Engineer: The target is a peptidase S24/S26A/S26B/S26C domain-containing protein from Chloroflexota: MKRQPLEIFSDPEETLDVGHEMEHDNTYALIVEGRSMIEDHICDGDYVVIKPQDTCNNGDIVVAVRLQEGMSGSATLKRFFQEKDHDRVRLQPANSELEPIIIPKSEWDEEWKVQGKVVAIFRQCHAA

The starting design is a 63-residue minibinder: SPDDDVRVVFLFPLQRDPETGRWSATVRGVPDSDVSPEEFARRKRDVVEIARRFLDELNRQAQ

Predicted starting complex, target first:
Amino acid sequence: MKRQPLEIFSDPEETLDVGHEMEHDNTYALIVEGRSMIEDHICDGDYVVIKPQDTCNNGDIVVAVRLQEGMSGSATLKRFFQEKDHDRVRLQPANSELEPIIIPKSEWDEEWKVQGKVVAIFRQCHAA
Amino acid sequence: SPDDDVRVVFLFPLQRDPETGRWSATVRGVPDSDVSPEEFARRKRDVVEIARRFLDELNRQAQ
């Protein structure tokens, strides 16, 4: 379960549709969990601000989701590359210890979606 | 090592006043049962501050 209801201010998760609401000017923040983008200076605990859009250019850092699991499916943060010579999409981590996700074009078209593009990165320094 | 490396924490849908051209946002949190109340409150404060800085930049460009 990737989406959770708001505890304090808004209606439960059924009003939050990451896949559908991303096509409007519904900017949102994600917290990064993990190390897949550390070489692009996006680290565990950082916030990324996402502009919802379903198109992107090669090299963009995107949120990609696999639709097979519905709206509860996995979301990943990667650099997007469409490789026409190999008829595939490559979702590239910025971490040389990790392997890219290689997706045949037919599978990309049917089972994946770009949710949005990273437009800002924030790191908060807490007193610690 | 899972490939789930992001989590939706907050939405801040943008609105633009057509009379002034200024942008504003409503910050809405997404509750997560895997996150303690203390951590959720910390993230909310962070995202509110991030939204303010993001809006300040948008409105400065709109001059």

How does it sit?

Analyst: The binder's first strand and adjoining residues pair with the backbone of target T27, A29, I31 and E33. Its helix covers target Y47, V49 and F122, and its D5 reaches target S36 and K78. All structures and binding effects here are computed, not measured.

Engineer: Is L14F+D32Y predicted to be the better binder?

Analyst: No, predicted worse. Binder L14 bonds to target D25 through its backbone and rests on T27, while binder D32 has no lasting contact. The variant cannot be placed reliably, so the cause is unclear.

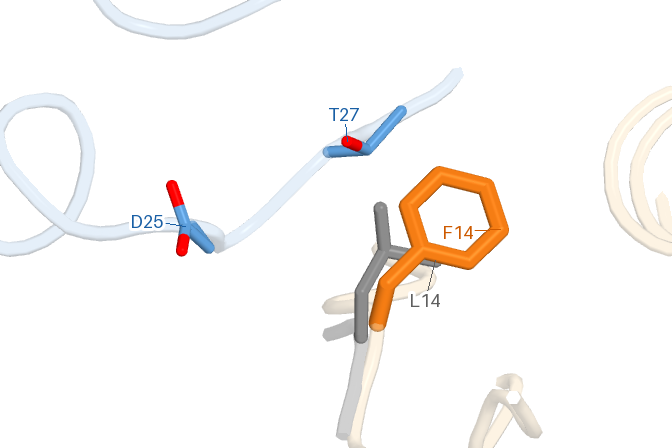
L14F on the earlier pose near target D25 and T27, with the old side chain gray, the new one orange and target residues blue. Throughout, dashed lines are the polar contacts of just the one model drawn; only those that persist from model to model count as bonds in the text.

Engineer: How does S33N+E49K stack up against the baseline?

Analyst: Roughly level in predicted binding. Binder loop position 33 stays clear of the target, and helix position 49 only grazes target Q124 with either charge, which may explain the tolerance.

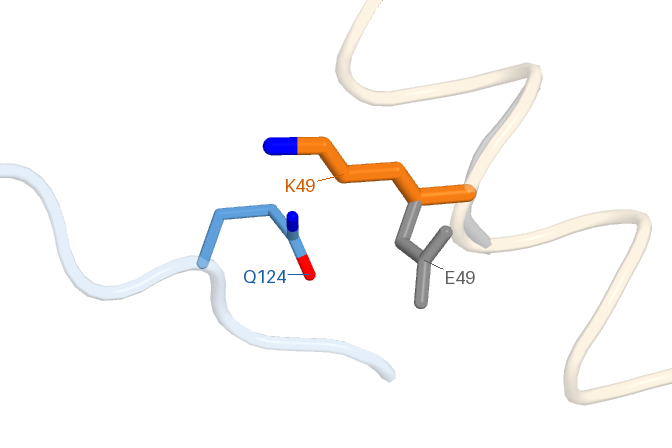
E49K near target Q124, with the old binder laid onto the new pose.

Engineer: Does V9G+K44Q gain or lose affinity?

Analyst: Neither; predicted affinity is conserved. Binder V9 has a backbone bond to target A29 and nestles among A29, L30, I31 and Y47. Glycine only brushes A29 and L30, the binder shifts, and its position 44 stays uninvolved. The contacts don't explain why this costs so little.

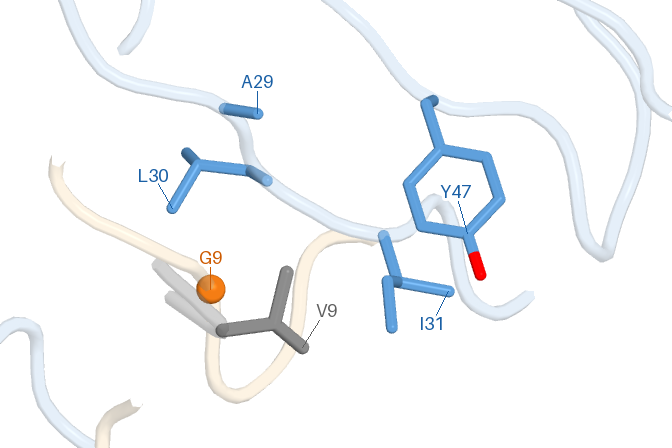
V9G beside target A29, L30, I31 and Y47.

Engineer: How's binding affected by V6S?

Analyst: Negatively, by the prediction, with no dependable placement. Binder V6 fills a hydrophobic patch at target L30, A75 and L77, which a small polar serine probably covers poorly.

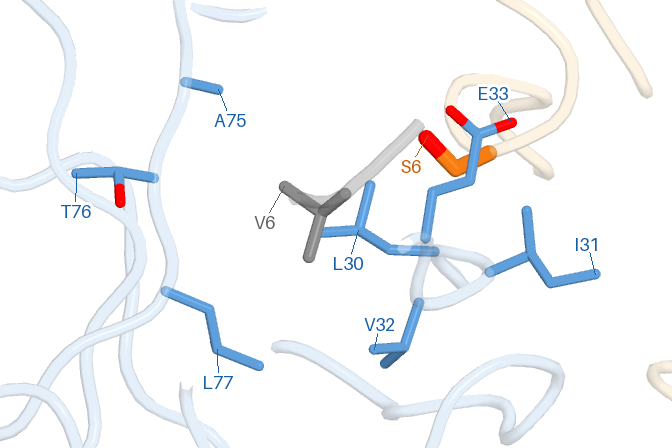
V6S on the earlier pose, among target residues including L30, A75 and L77.

Engineer: Is F10L predicted to bind better?

Analyst: No, predicted comparable. Either residue meets target A29 only through a backbone hydrogen bond, so the aromatic ring appears dispensable.

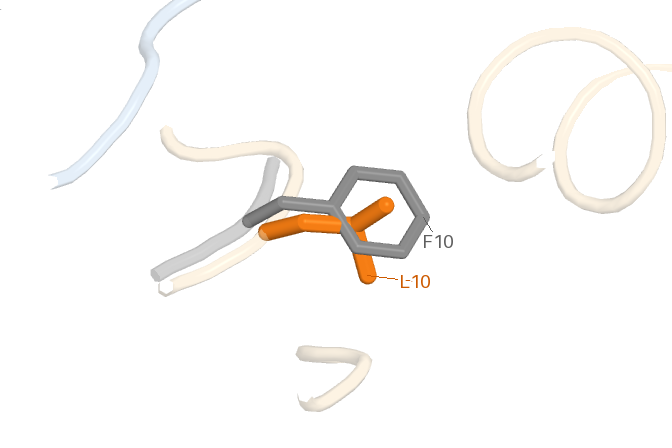
F10L, with the old binder laid onto the new pose and no target residue close enough to draw.

Engineer: Where does V47A+I50K stand against the baseline?

Analyst: Behind it in the prediction, and its position is uncertain. In the baseline, these helix residues cover target A29, Y47 and F122. Shrinking one and charging the other plausibly spoils that nonpolar packing, though their effects can't be separated.

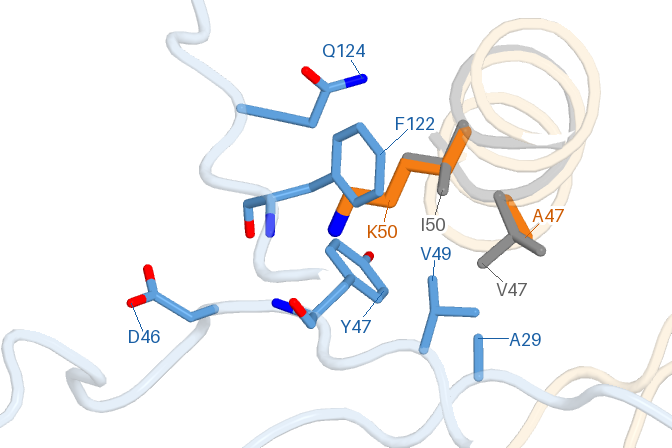
V47A+I50K on the earlier pose, near target residues including A29, Y47 and F122.

Engineer: Does F10G gain or lose affinity?

Analyst: It gains a great deal of predicted affinity and becomes the baseline. The backbone bond to target A29 survives as the binder shifts. Binder D46 now hydrogen-bonds to target Q124 instead of H126, while binder R42 leaves target H126 and binder V47 leaves target A29. Removing the side chain may let the strand settle in a way leucine doesn't, but the contacts alone don't explain so large a gain.

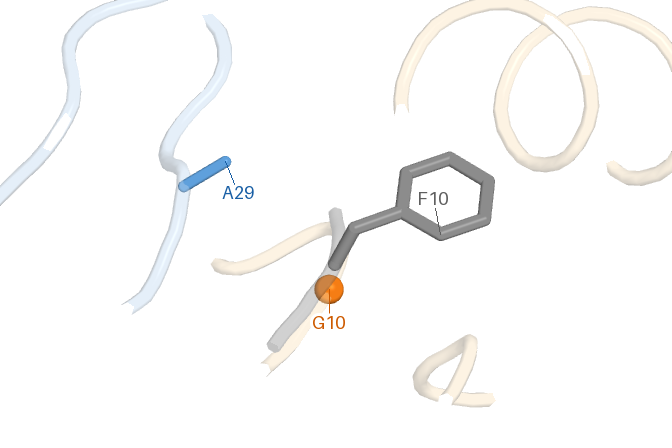
F10G beside target A29.

Engineer: What does D3T+A51I do to binding?

Analyst: It weakens predicted binding. Binder position 3 skims target A75 and T76 either way. In the helix, I51 reaches target L6, where alanine made no contact, and the binder moves. These contacts offer no clear cause.

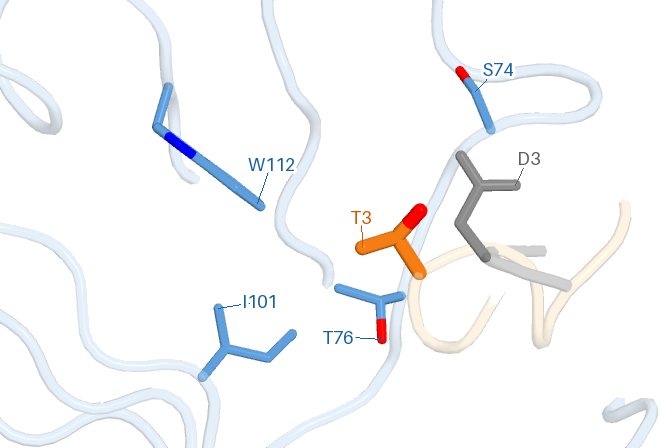
D3T near target S74, T76, I101 and W112.

Engineer: Is L11I+D46I predicted to be an improvement?

Analyst: No, predicted worse. Binder position 11 loosens its hold on target Y28. Binder I46 still lies against target Y47 and Q124 but cannot make aspartate's hydrogen bonds to them. Either loss could matter, despite new contacts from binder D4 to target G34 and S36.

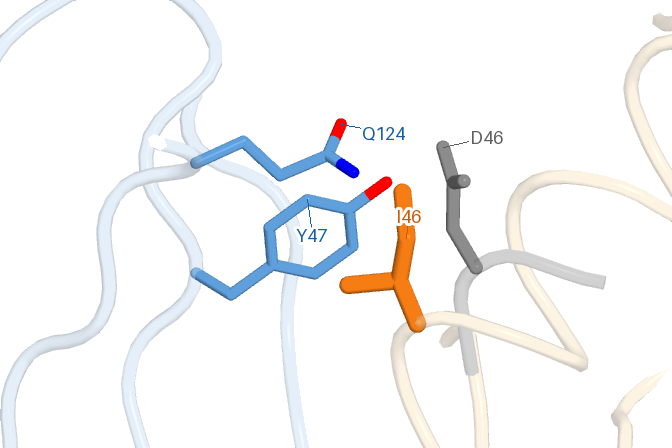
D46I beside target Y47 and Q124.

Engineer: How does R22A+T26D compare with the baseline?

Analyst: About level, as modelled. Both lie on the binder's third strand, with no persistent target contact before or after. The binder shifts and its L11 leaves target Y28, apparently at little cost.

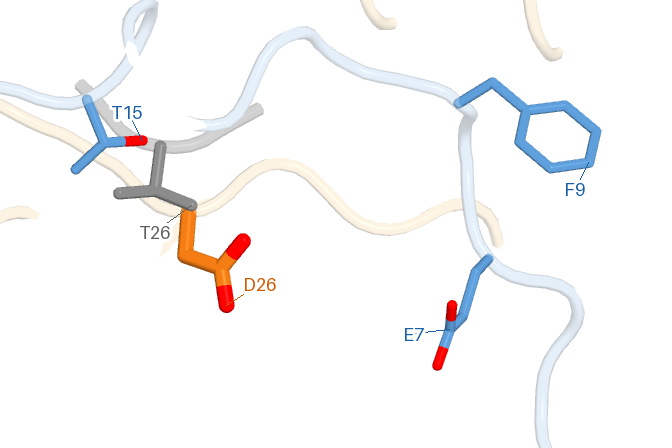
T26D near target E7, F9 and T15.

Engineer: Does P13N gain or lose affinity?

Analyst: It loses predicted affinity. Binder P13 sits against target N26, whereas asparagine only skirts H24, D25 and N26. Amid a wider rearrangement, binder F12 leaves target Y28 and binder R43 leaves target I31. Proline's rigidity may hold this loop in place.

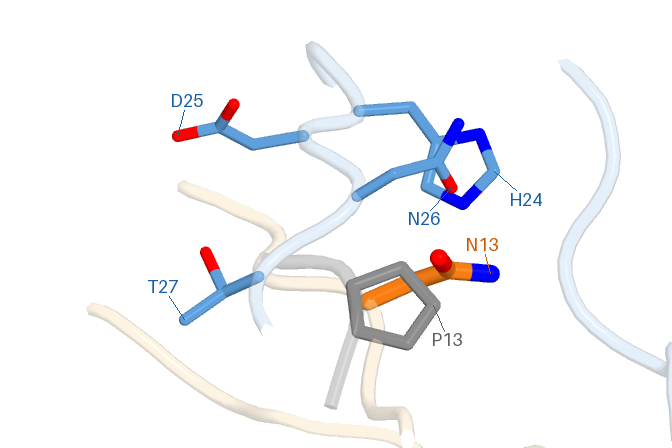
P13N near target H24, D25, N26 and T27.

Engineer: How's binding affected by P13E?

Analyst: Negatively, in the prediction. Glutamate hydrogen-bonds to target H24 but gives up N26, and the same binder F12 and R43 contacts disappear. That suggests loop shape matters more than an added polar bond.

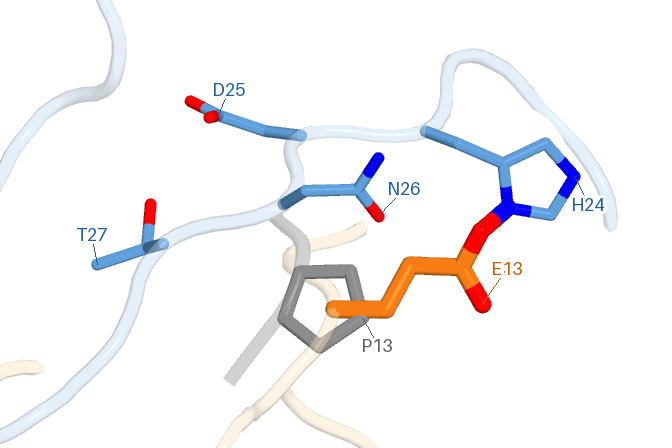
P13E near target H24, D25, N26 and T27.

Engineer: Is V9N+R22Y predicted to bind better?

Analyst: No, predicted far worse, with no trustworthy placement. Since glycine was tolerated at binder position 9 in an earlier baseline, burying a polar amide near target I31 and Y47 may be more troublesome than losing valine. Binder R22 has no stable contact, but tyrosine there could contribute.

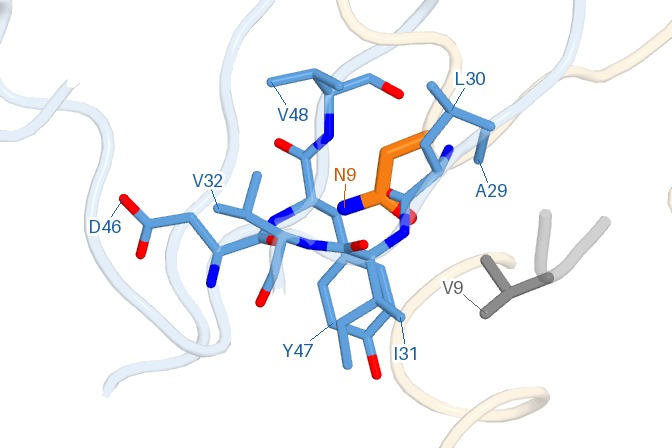
V9N on the earlier pose, among target residues including A29, L30, I31 and Y47.

Engineer: How does L11K+F12A stack up?

Analyst: Far behind the baseline in predicted binding. Binder K11 stays on target Y28 and adds a salt bridge to D17. Binder A12 keeps its backbone bond to target T27 but loses the ring's packing across T27, Y28, A29 and V49. That lost coverage is the likelier cause, though neither mutation appears alone.

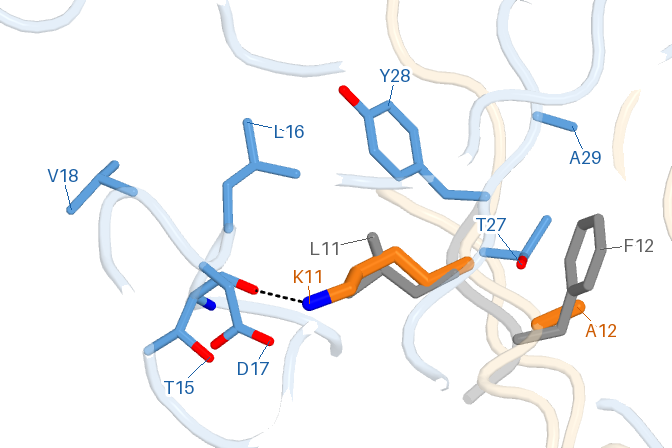
L11K+F12A near target residues including D17, T27, Y28 and A29.

Engineer: Does G10H+D56E gain or lose affinity?

Analyst: It loses heavily in the prediction and cannot be positioned with confidence. Histidine restores bulk where the binder pairs with target A29, while binder D56 has no regular contact. A preference for glycine would fit the phenylalanine and leucine results, although D56E isn't excluded.

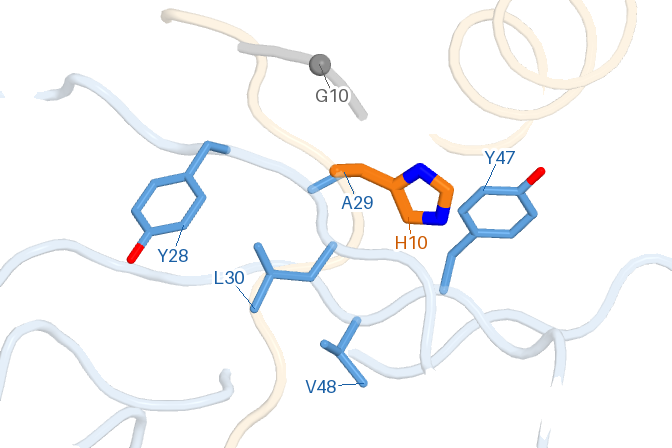
G10H on the earlier pose, near target residues including Y28, A29 and L30.

Engineer: How's binding affected by D4A+V8L?

Analyst: Positively, as computed, and this becomes the baseline. Binder position 4 loses its hydrogen bond to the backbone of target A75. Binder L8 spans target Y28 and L30, where valine reached only L30, and binder L11 leaves Y28 as the pose adjusts. Wider hydrophobic coverage may help, but the credit belongs to the pair.

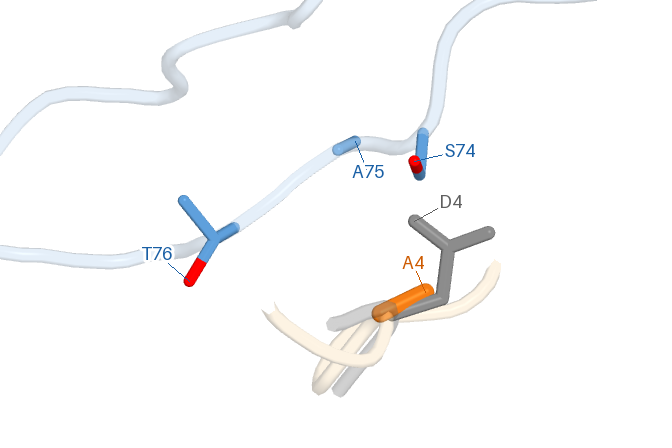
D4A near target S74, A75 and T76.

Engineer: Is D5A+R28I predicted to be the better binder?

Analyst: No, predicted far worse. Binder D5 hydrogen-bonds to target S36, T76 and the L77 backbone, and forms a salt bridge with K78. Alanine keeps only the backbone bond to target E33. Binder position 28 merely trades a glancing contact with target P12 for one with F9, so the lost polar network is the probable cause.

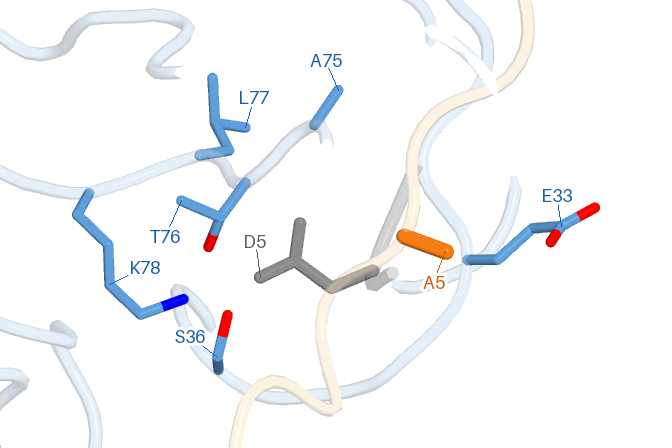
D5A near target E33, S36, A75, T76, L77 and K78.

Engineer: Which design is best overall?

Analyst: D4A+V8L+F10G, predicted to bind far better than the start, with a confidently modelled interface: SPDADVRLVGLFPLQRDPETGRWSATVRGVPDSDVSPEEFARRKRDVVEIARRFLDELNRQAQ

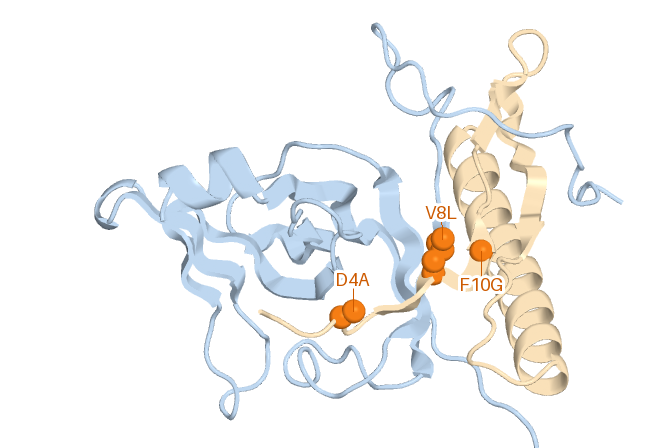
The final complex, with the target pale blue, the binder pale orange and side chains changed from the start as orange spheres.

Engineer: What does this target want from a binder?

Analyst: The predictions favor backbone pairing along target T27 to E33, with glycine at binder position 10 and proline at 13. They favor hydrophobic side chains at binder 6 and 8 around target L30, an aromatic at 12 over target Y28 and V49, and a nonpolar helix face, including I50, against target Y47 and F122. Aspartate suits binder position 5, facing target S36 and K78, and position 46, beside target Y47 and Q124.

They disfavor bulk at binder position 10, polar replacements at 6, 9, 13 or 50, and trimming D5 or F12, even when a new polar bond appears nearby. Only the preferences at 6, 10 and 13 rest on single mutations; the others are inferred from pairs.